# Redesigning a minibinder for a MobA-like protein

The target is the MobA-like NTP transferase domain-containing protein from *Candidatus* Methanosuratincola.

Target sequence: MKFIGLVMAGGRGSRLSADVEKPMLSVGKMPMIMRVVSALNRSPSICKAYVAVSPHTPETKRYVLSLAAASVVDTPGFDYHDDMRYAIKKLGNGCFVVVSADLPLLKPGTIEAATAAYNARGKPSLTVVSPLRLFEELGLDPTWVLEIGGEKFVPCGINILDGALIDEPYMEESYFVVDDPSACVNVNTMHDLSVAERLINNRKDNPSL

Starting binder: MSSRLFYLINRVIRNLKPYKSIEESTEGDYKILTLRAITSIGDDDADVEITIRIKADRKDFDELKRRVLRRLRRLRR

In silico complex, binder last:
């Protein structure tokens, strides 16, 4: 099964810099939006990548258009869910891999593992989570924790869903655990950025990471 | 509250059986909301606990709690 990639890049400003849209913040000398788009483009299960932008992210829109590596979907900029619904309804029926724009460590292998789990489990919705232990090891401070069956997890903004069901009030959810940094480093603070920079540099020394 | 945060929380809430408890607490500068419920995993039930830990003033925290409670009311059947 092929999936449509959708990057949510329409949120308001950055706490890291007053003058830079958050998706345009660099990690390892590359804007985060480019890293996320590249991961989607290198994922065999992704047939087309789109970036959802808004009136809050005009520089991100201009940058994505200049790359020709992904298509742009303009959204109203109301909130994450409303903008996702708007984009999915505009793009039509299909299964979507929806990713936050602030995950600069995202890897194609993570996307492939998640899509395989979605297909195998047969549920209309999947949320990627990472073990809380990994956040503690990396020195990250998650805003929320989900404990299921005695084990603690953090969802970080990778979701798979059947777009035809976007308006349904109830969708059965599956949880897929990713025990590596690719799914857990949302960059919101200078500390998050320093963690992401360190991990990106480790990949240069060990490309298999 | 971040609209992405609420979206992700709502994904979990939509699959819960009627909740057992919702509690608030504090830890230093953080306000904490803890929801305990049951969710289905395959054919089995499992305990689920959602803990939200944020630095927020009382007004914003009460709004988060109100939004969570509104969603939980829809699960009563």
């Amino acid at each position: 099964m092929k999936f449509i990639g959708l990057v949510m890049a329409g949120g308001r400003g950055s706490r890291l810099s007053a003058d830079v849209e958050k998706p345009m913040l660099s990690v390892g000398k590359m804007p985060m939006i480019m890293r996320v788009v590249s991961a989607l483009n290198r994922s065999p299960s992704i047939c087309k990548a789109y970036v959802a932008v808004s009136p809050h992210t005009p520089e991100t829109k201009r940058y994505v258009l200049s790359l020709a590596a992904a298509s742009v979907v303009d959204t109203p900029g109301f909130d994450y869910h409303d903008d996702m619904r708007y984009a999915i309804k505009k793009l039509g029926n299909g299964c979507f891999v929806v990713v936050s724009a602030d995950l600069p460590l995202l890897k194609p292998g993570t996307i492939e593992a998640a899509t395989a789990a979605y297909n195998a489990r047969g549920k209309p919705s999947l949320t990627v989570v990472s073990p809380l232990r990994l956040f503690e090891e990396l020195g990250l401070d998650p805003t929320w924790v989900l404990e299921i069956g005695g084990e603690k997890f953090v969802p970080c903004g990778i979701n798979i869903l059947d777009g035809a069901l976007i308006d349904e009030p109830y969708m059965e959810e599956s949880y897929f655990v990713v025990d590596d940094p690719s799914a857990c480093v949302n960059v919101n603070t200078m500390h998050d950025l320093s963690v992401a920079e360190r991990l990106i540099n480790n990949r240069k020394d060990n490309p298999s990471l | 509250m971040s609209s992405r945060l609420f979206y992700l929380i709502n994904r979990v809430i939509r699959n819960l059986k009627p909740y057992k408890s919702i509690e608030e607490s504090t830890e230093g500068d953080y306000k904490i909301l803890t929801l305990r419920a049951i969710t289905s995993i395959g054919d089995d039930d499992a305990d689920v606990e959602i803990t939200i830990r944020i630095k927020a003033d009382r007004k914003d925290f009460d709004e988060l709690k109100r939004r969570v409670l509104r969603r939980l009311r829809r699960l009563r059947r």

All structures and binding effects described here are computed predictions, not measurements.

## Round 1: Leu8→Ile, Asn15→Ala, Arg77→Leu

Following these changes, predicted binding is greatly reduced relative to the parent, the best design so far. In the parent's first helix, Leu8 rests against target Trp144 and Gly157, and Asn15 hydrogen-bonds to the target's Met171 backbone. Binder Arg77 makes no lasting contact.

Isoleucine branches closer to the backbone and alanine has no polar side chain, so either could disturb the fit. The variant cannot be placed reliably, leaving the cause open.

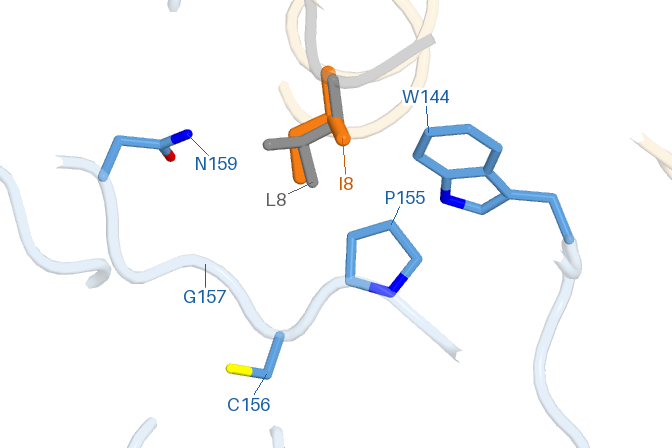
Leu8→Ile, with the old side chain in gray, the new in orange, and target residues including Trp144 and Gly157 in blue. Here and below, any dashes link polar atoms that lie close in one sampled model; the text counts only contacts that most of the models share.

## Round 2: Arg11→Tyr, Arg14→Trp, Asp47→Met

The predicted call on this trio is much weaker binding. On the parent's helix, Arg11 grazes the target and Arg14 hydrogen-bonds to the backbone of target Glu168 and Pro169. The binder's loop residue Asp47 pairs backbones with target Gly149.

Aromatic rings may be poor substitutes for arginine's flexible, polar reach, though no dependable complex emerges to check this.

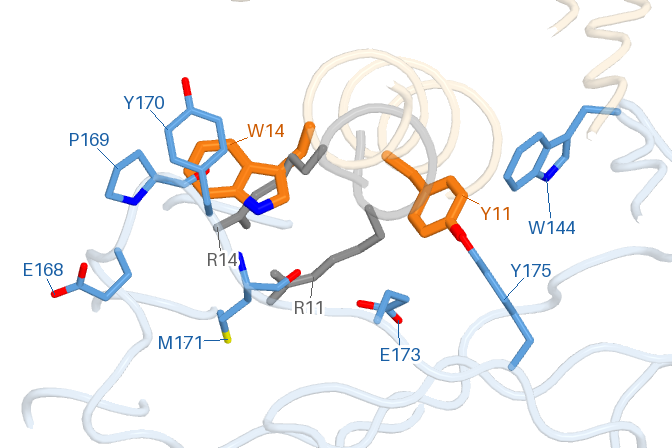
Arg11→Tyr and Arg14→Trp, overlaid on the parent's pose near target Glu168, Pro169 and Glu173.

## Round 3: Ser3→Leu, Ala46→Ile, Val48→Trp

Once these changes are made, the modelled interaction is badly undermined. The parent's Ser3, early in the helix, sits against target Asp79 and hydrogen-bonds to the target's Tyr80 backbone. Binder Ala46 (loop) and Val48 (third strand) only brush the area around target Ile148.

Every replacement is bulkier, so crowding is plausible, but the variant's position is too uncertain to tell.

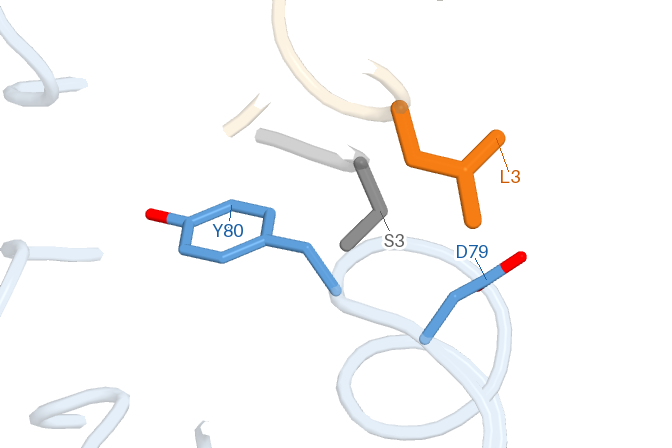
Ser3→Leu, overlaid on the parent's pose beside target Asp79 and Tyr80.

## Round 4: Ile9→Val, Ala46→Thr, Ile54→Tyr

The computed consequence for complex formation is a loss. The binder's helical Val9 still meets target Trp144, while Thr46 and the strand's Tyr54 turn glancing contacts into packing against target Ile148 and Thr143, respectively.

However, binder Leu5 loses target Thr143, and binder Leu8 loses target Gly157. The new packing may come at the helix's expense.

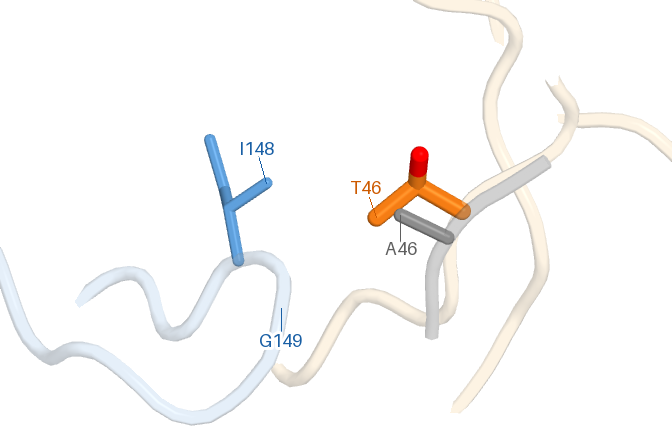
Ala46→Thr beside target Ile148 and Gly149.

## Round 5: Ser3→Tyr, Leu8→Tyr, Glu49→Tyr

With these tyrosines in place, predicted binding falls sharply. The parent's Ser3 and Leu8 lie directly against the target, while its strand residue Glu49 pairs backbones with target Glu147 despite their matching charges.

Large rings may not fit beneath the helix, but without a trustworthy complex no single change can be blamed.

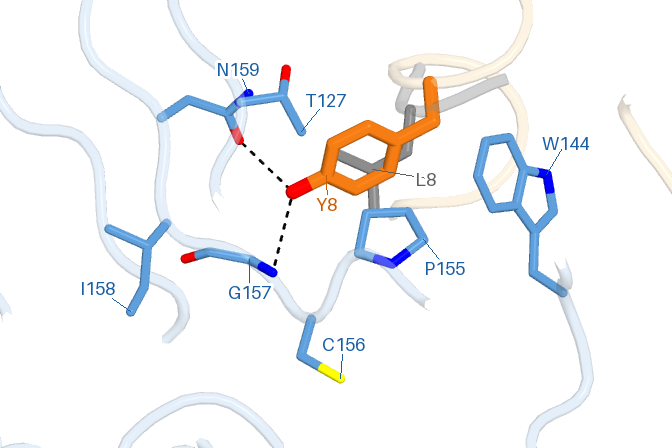
Leu8→Tyr among target Trp144, Gly157 and Asn159.

## Round 6: Asn15→Gln

The prediction for this change is weaker binding. Binder Gln15 keeps the contact with target Glu173 and reaches target Tyr170, but lacks asparagine's hydrogen bond to target Met171. Binder Leu8 also leaves target Gly157.

The extra methylene probably carries the amide past its backbone partner.

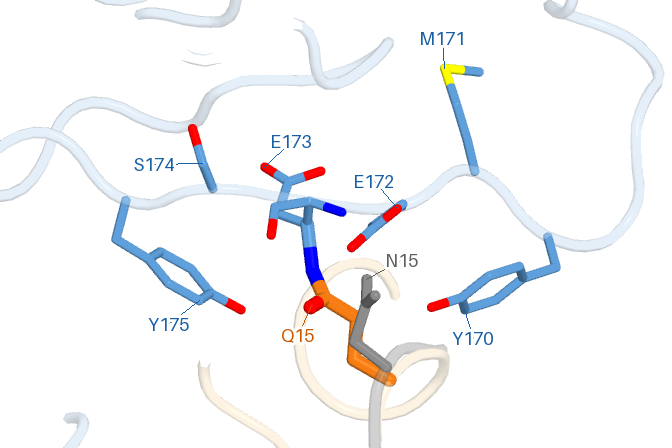
Asn15→Gln near target Tyr170, Met171 and Glu173.

## Round 7: Glu49→Asp

Once this side chain is shortened, the modelled interaction is undermined. Binder Asp49 retains both the backbone bond to target Glu147 and the unfavorable pairing of negative charges. Meanwhile, binder Asp47 loses its bond to target Gly149, and binder Leu8 loses target Gly157.

The shorter acid seems to unsettle the interface without relieving the repulsion.

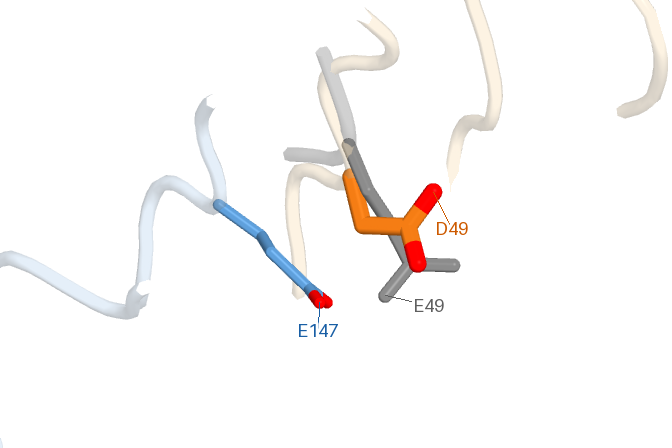
Glu49→Asp opposite target Glu147.

## Round 8: Glu49→Pro

For complex formation, this change brings a large predicted gain, and the variant becomes the parent. Binder Pro49 only skims the target, with neither the charge conflict nor the backbone bond at target Glu147.

Other contacts rearrange. Binder Ile50 moves from target Trp144 to Ile148, binder Ile41 reaches target Tyr175, and binder Tyr30 and Asp47 lose their hydrogen bonds to the target. Proline has no charge and no backbone NH, so it may both remove repulsion and steer the strand into a better alignment.

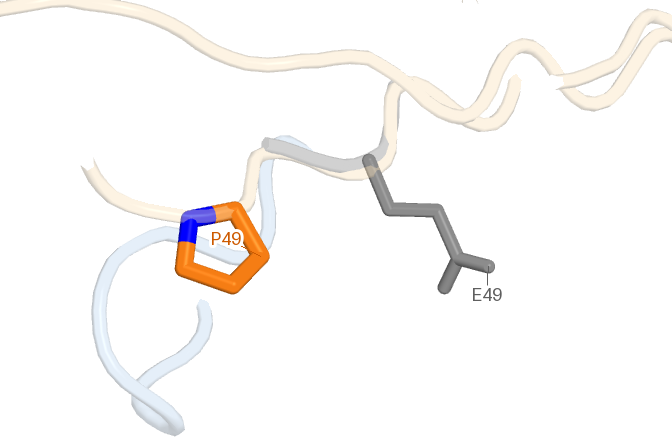
Glu49→Pro, with the old binder overlaid on the new pose and no target residue close enough to draw.

## Round 9: Leu8→Glu, Val12→Ala, Ile41→Val

Following these changes, predicted binding is about the same, and the parent stays. Binder Glu8 still touches target Trp144 and adds hydrogen bonds to target Gly157 and Asn159. Further along the helix, Ala12 keeps target Trp144 but gives up Leu146 and Tyr175. The binder's loop still meets target Tyr175 through Val41.

Binder Arg4 also loses its salt bridge to target Asp102. Gains and losses may simply cancel.

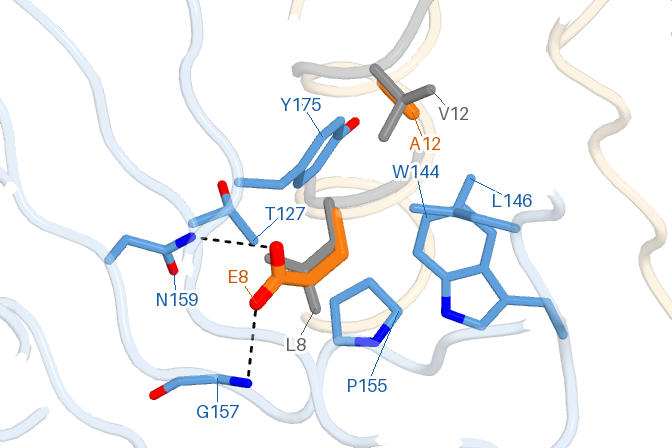
Leu8→Glu and Val12→Ala with target Trp144, Leu146, Gly157 and Asn159.

## Round 10: Ser3→Arg, Arg4→Lys, Pro49→Glu

Here the predicted call is a steep drop in binding. The parent's helical Arg4 lies against target Tyr80, hydrogen-bonds to target Ser100 and forms a salt bridge with target Asp102.

Lysine keeps the charge but lacks arginine's flat, hydrogen-bonding head. The variant also enlarges binder Ser3 and undoes the helpful proline. It has no reliable placement, and any of these could contribute.

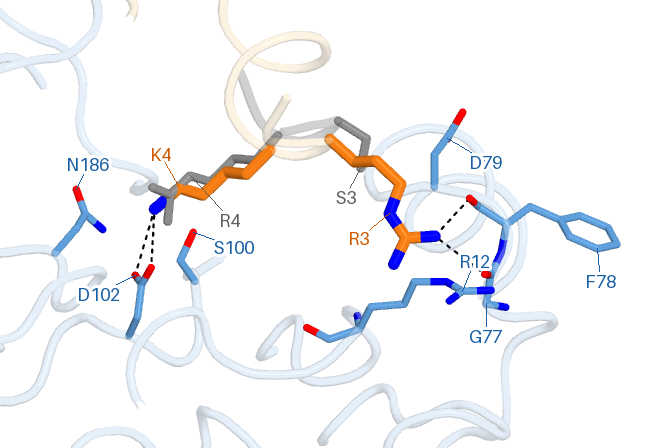
Arg4→Lys and Ser3→Arg near target Asp79, Ser100 and Asp102.

## Round 11: Thr51→Tyr

Once this strand residue is replaced, the computed interaction weakens. Binder Tyr51 keeps threonine's backbone bond to target Glu147 and adds packing against it, so the contacts do not explain the loss.

In the starting design, binder Thr51 pairs with target Val145 instead, which supports the idea that proline has shifted the strand.

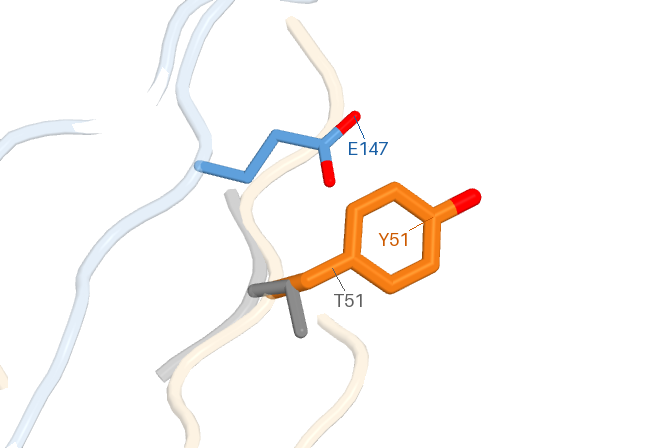
Thr51→Tyr beside target Glu147.

## Round 12: Ser40→Asn, Ile41→Val, Gly42→Met

These loop changes yield a predicted gain in complex formation, and all join Pro49 in the new parent. Binder Asn40 makes a backbone hydrogen bond to target Lys123, where serine has no lasting contact. Binder Val41 stays on target Tyr175, now pairing with its backbone and also touching target Glu173.

Where glycine hardly reaches the target, binder Met42 nestles against target Ile148, Phe153 and Tyr175. A flexible, nonpolar chain suits that greasy patch, although the credit belongs to the set.

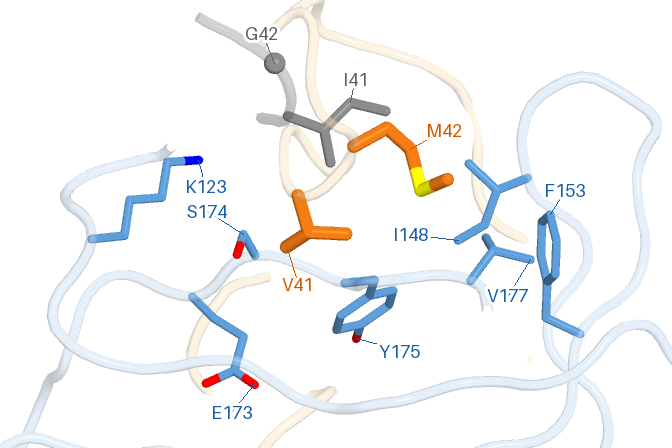
Ile41→Val and Gly42→Met with target Ile148, Phe153, Glu173 and Tyr175.

## Round 13: Ile52→Leu

Following this change in the strand, predicted binding is greatly reduced. Binder Leu52 meets target Trp144 and Leu146 just as isoleucine does, while binder Leu5 loses target Thr143.

That hardly explains so large a drop. Isoleucine's β-branched shape generally favors strands and may hold this one in place better.

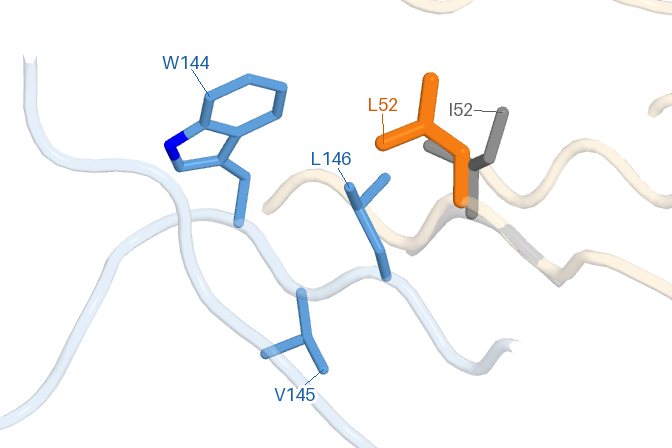
Ile52→Leu against target Trp144, Val145 and Leu146.

## Round 14: Val41→Ile, Met42→Gly, Pro49→Glu

The prediction for these reversions is far weaker binding. Binder Ile41 trades target Glu173 and Tyr175 for Ile148, binder Gly42 leaves the greasy patch, and binder Glu49 again faces the like charge of target Glu147.

Only Asn40 still differs from the start, so it evidently cannot sustain the gains alone.

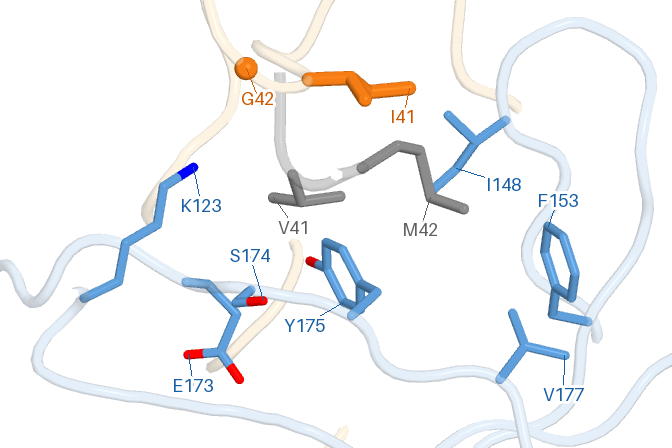
Val41→Ile and Met42→Gly near target Ile148, Phe153 and Tyr175.

## Round 15: Leu8→Arg

Once arginine takes this helix position, the modelled interaction is severely undermined. Binder Arg8 keeps leucine's contact with target Trp144 and adds a hydrogen bond to target Ser100. However, binder Arg4 now sits near the similarly positive target Lys22, and binder Leu5 loses target Thr143.

Glutamate is tolerated here alongside other changes in round 9, so the trouble may be length or positive charge more than polarity.

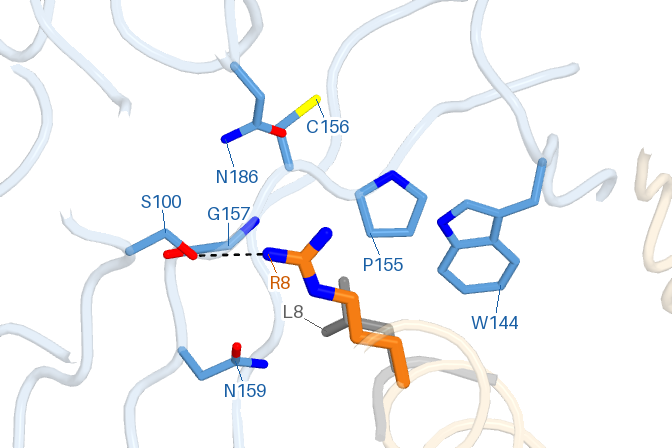
Leu8→Arg among target Ser100, Trp144 and Asn159.

## What this target wants

The best design comes from round 12. It carries Ser40→Asn, Ile41→Val, Gly42→Met and Glu49→Pro, and is predicted to bind far better than the start.

Final binder: MSSRLFYLINRVIRNLKPYKSIEESTEGDYKILTLRAITNVMDDDADVPITIRIKADRKDFDELKRRVLRRLRRLRR

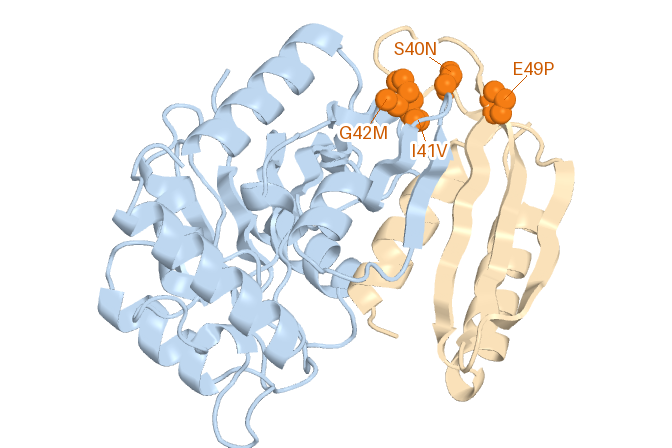
The final complex, with the target in pale blue, the binder in pale orange and changed side chains as orange spheres.

The predictions favor a hydrophobic cluster around target Trp144, supplied by binder Leu5, Leu8, Ile9, Val12, Ile52 and Ile54. Around it, the binder's helix sets aromatic Tyr7 against target Tyr80, His81 and Met84, and pairs Arg4 and Arg11 with target Asp102 and Glu173. Its short, polar Ser3 and Asn15 reach the target's backbone.

They also favor backbone pairing from binder Thr51, Arg53 and Lys55 to target Glu147, Val145 and Thr143, with proline at binder position 49. In the binder's loop, nonpolar Val41 and Met42, introduced together with Asn40, cover the patch around target Tyr175.

On the binder, the predictions argue against an acid at 49, arginine at 8, a longer amide at 15, tyrosine at 51 and leucine at 52. Combinations that enlarge Ser3 or add aromatic rings to the helix also fare poorly.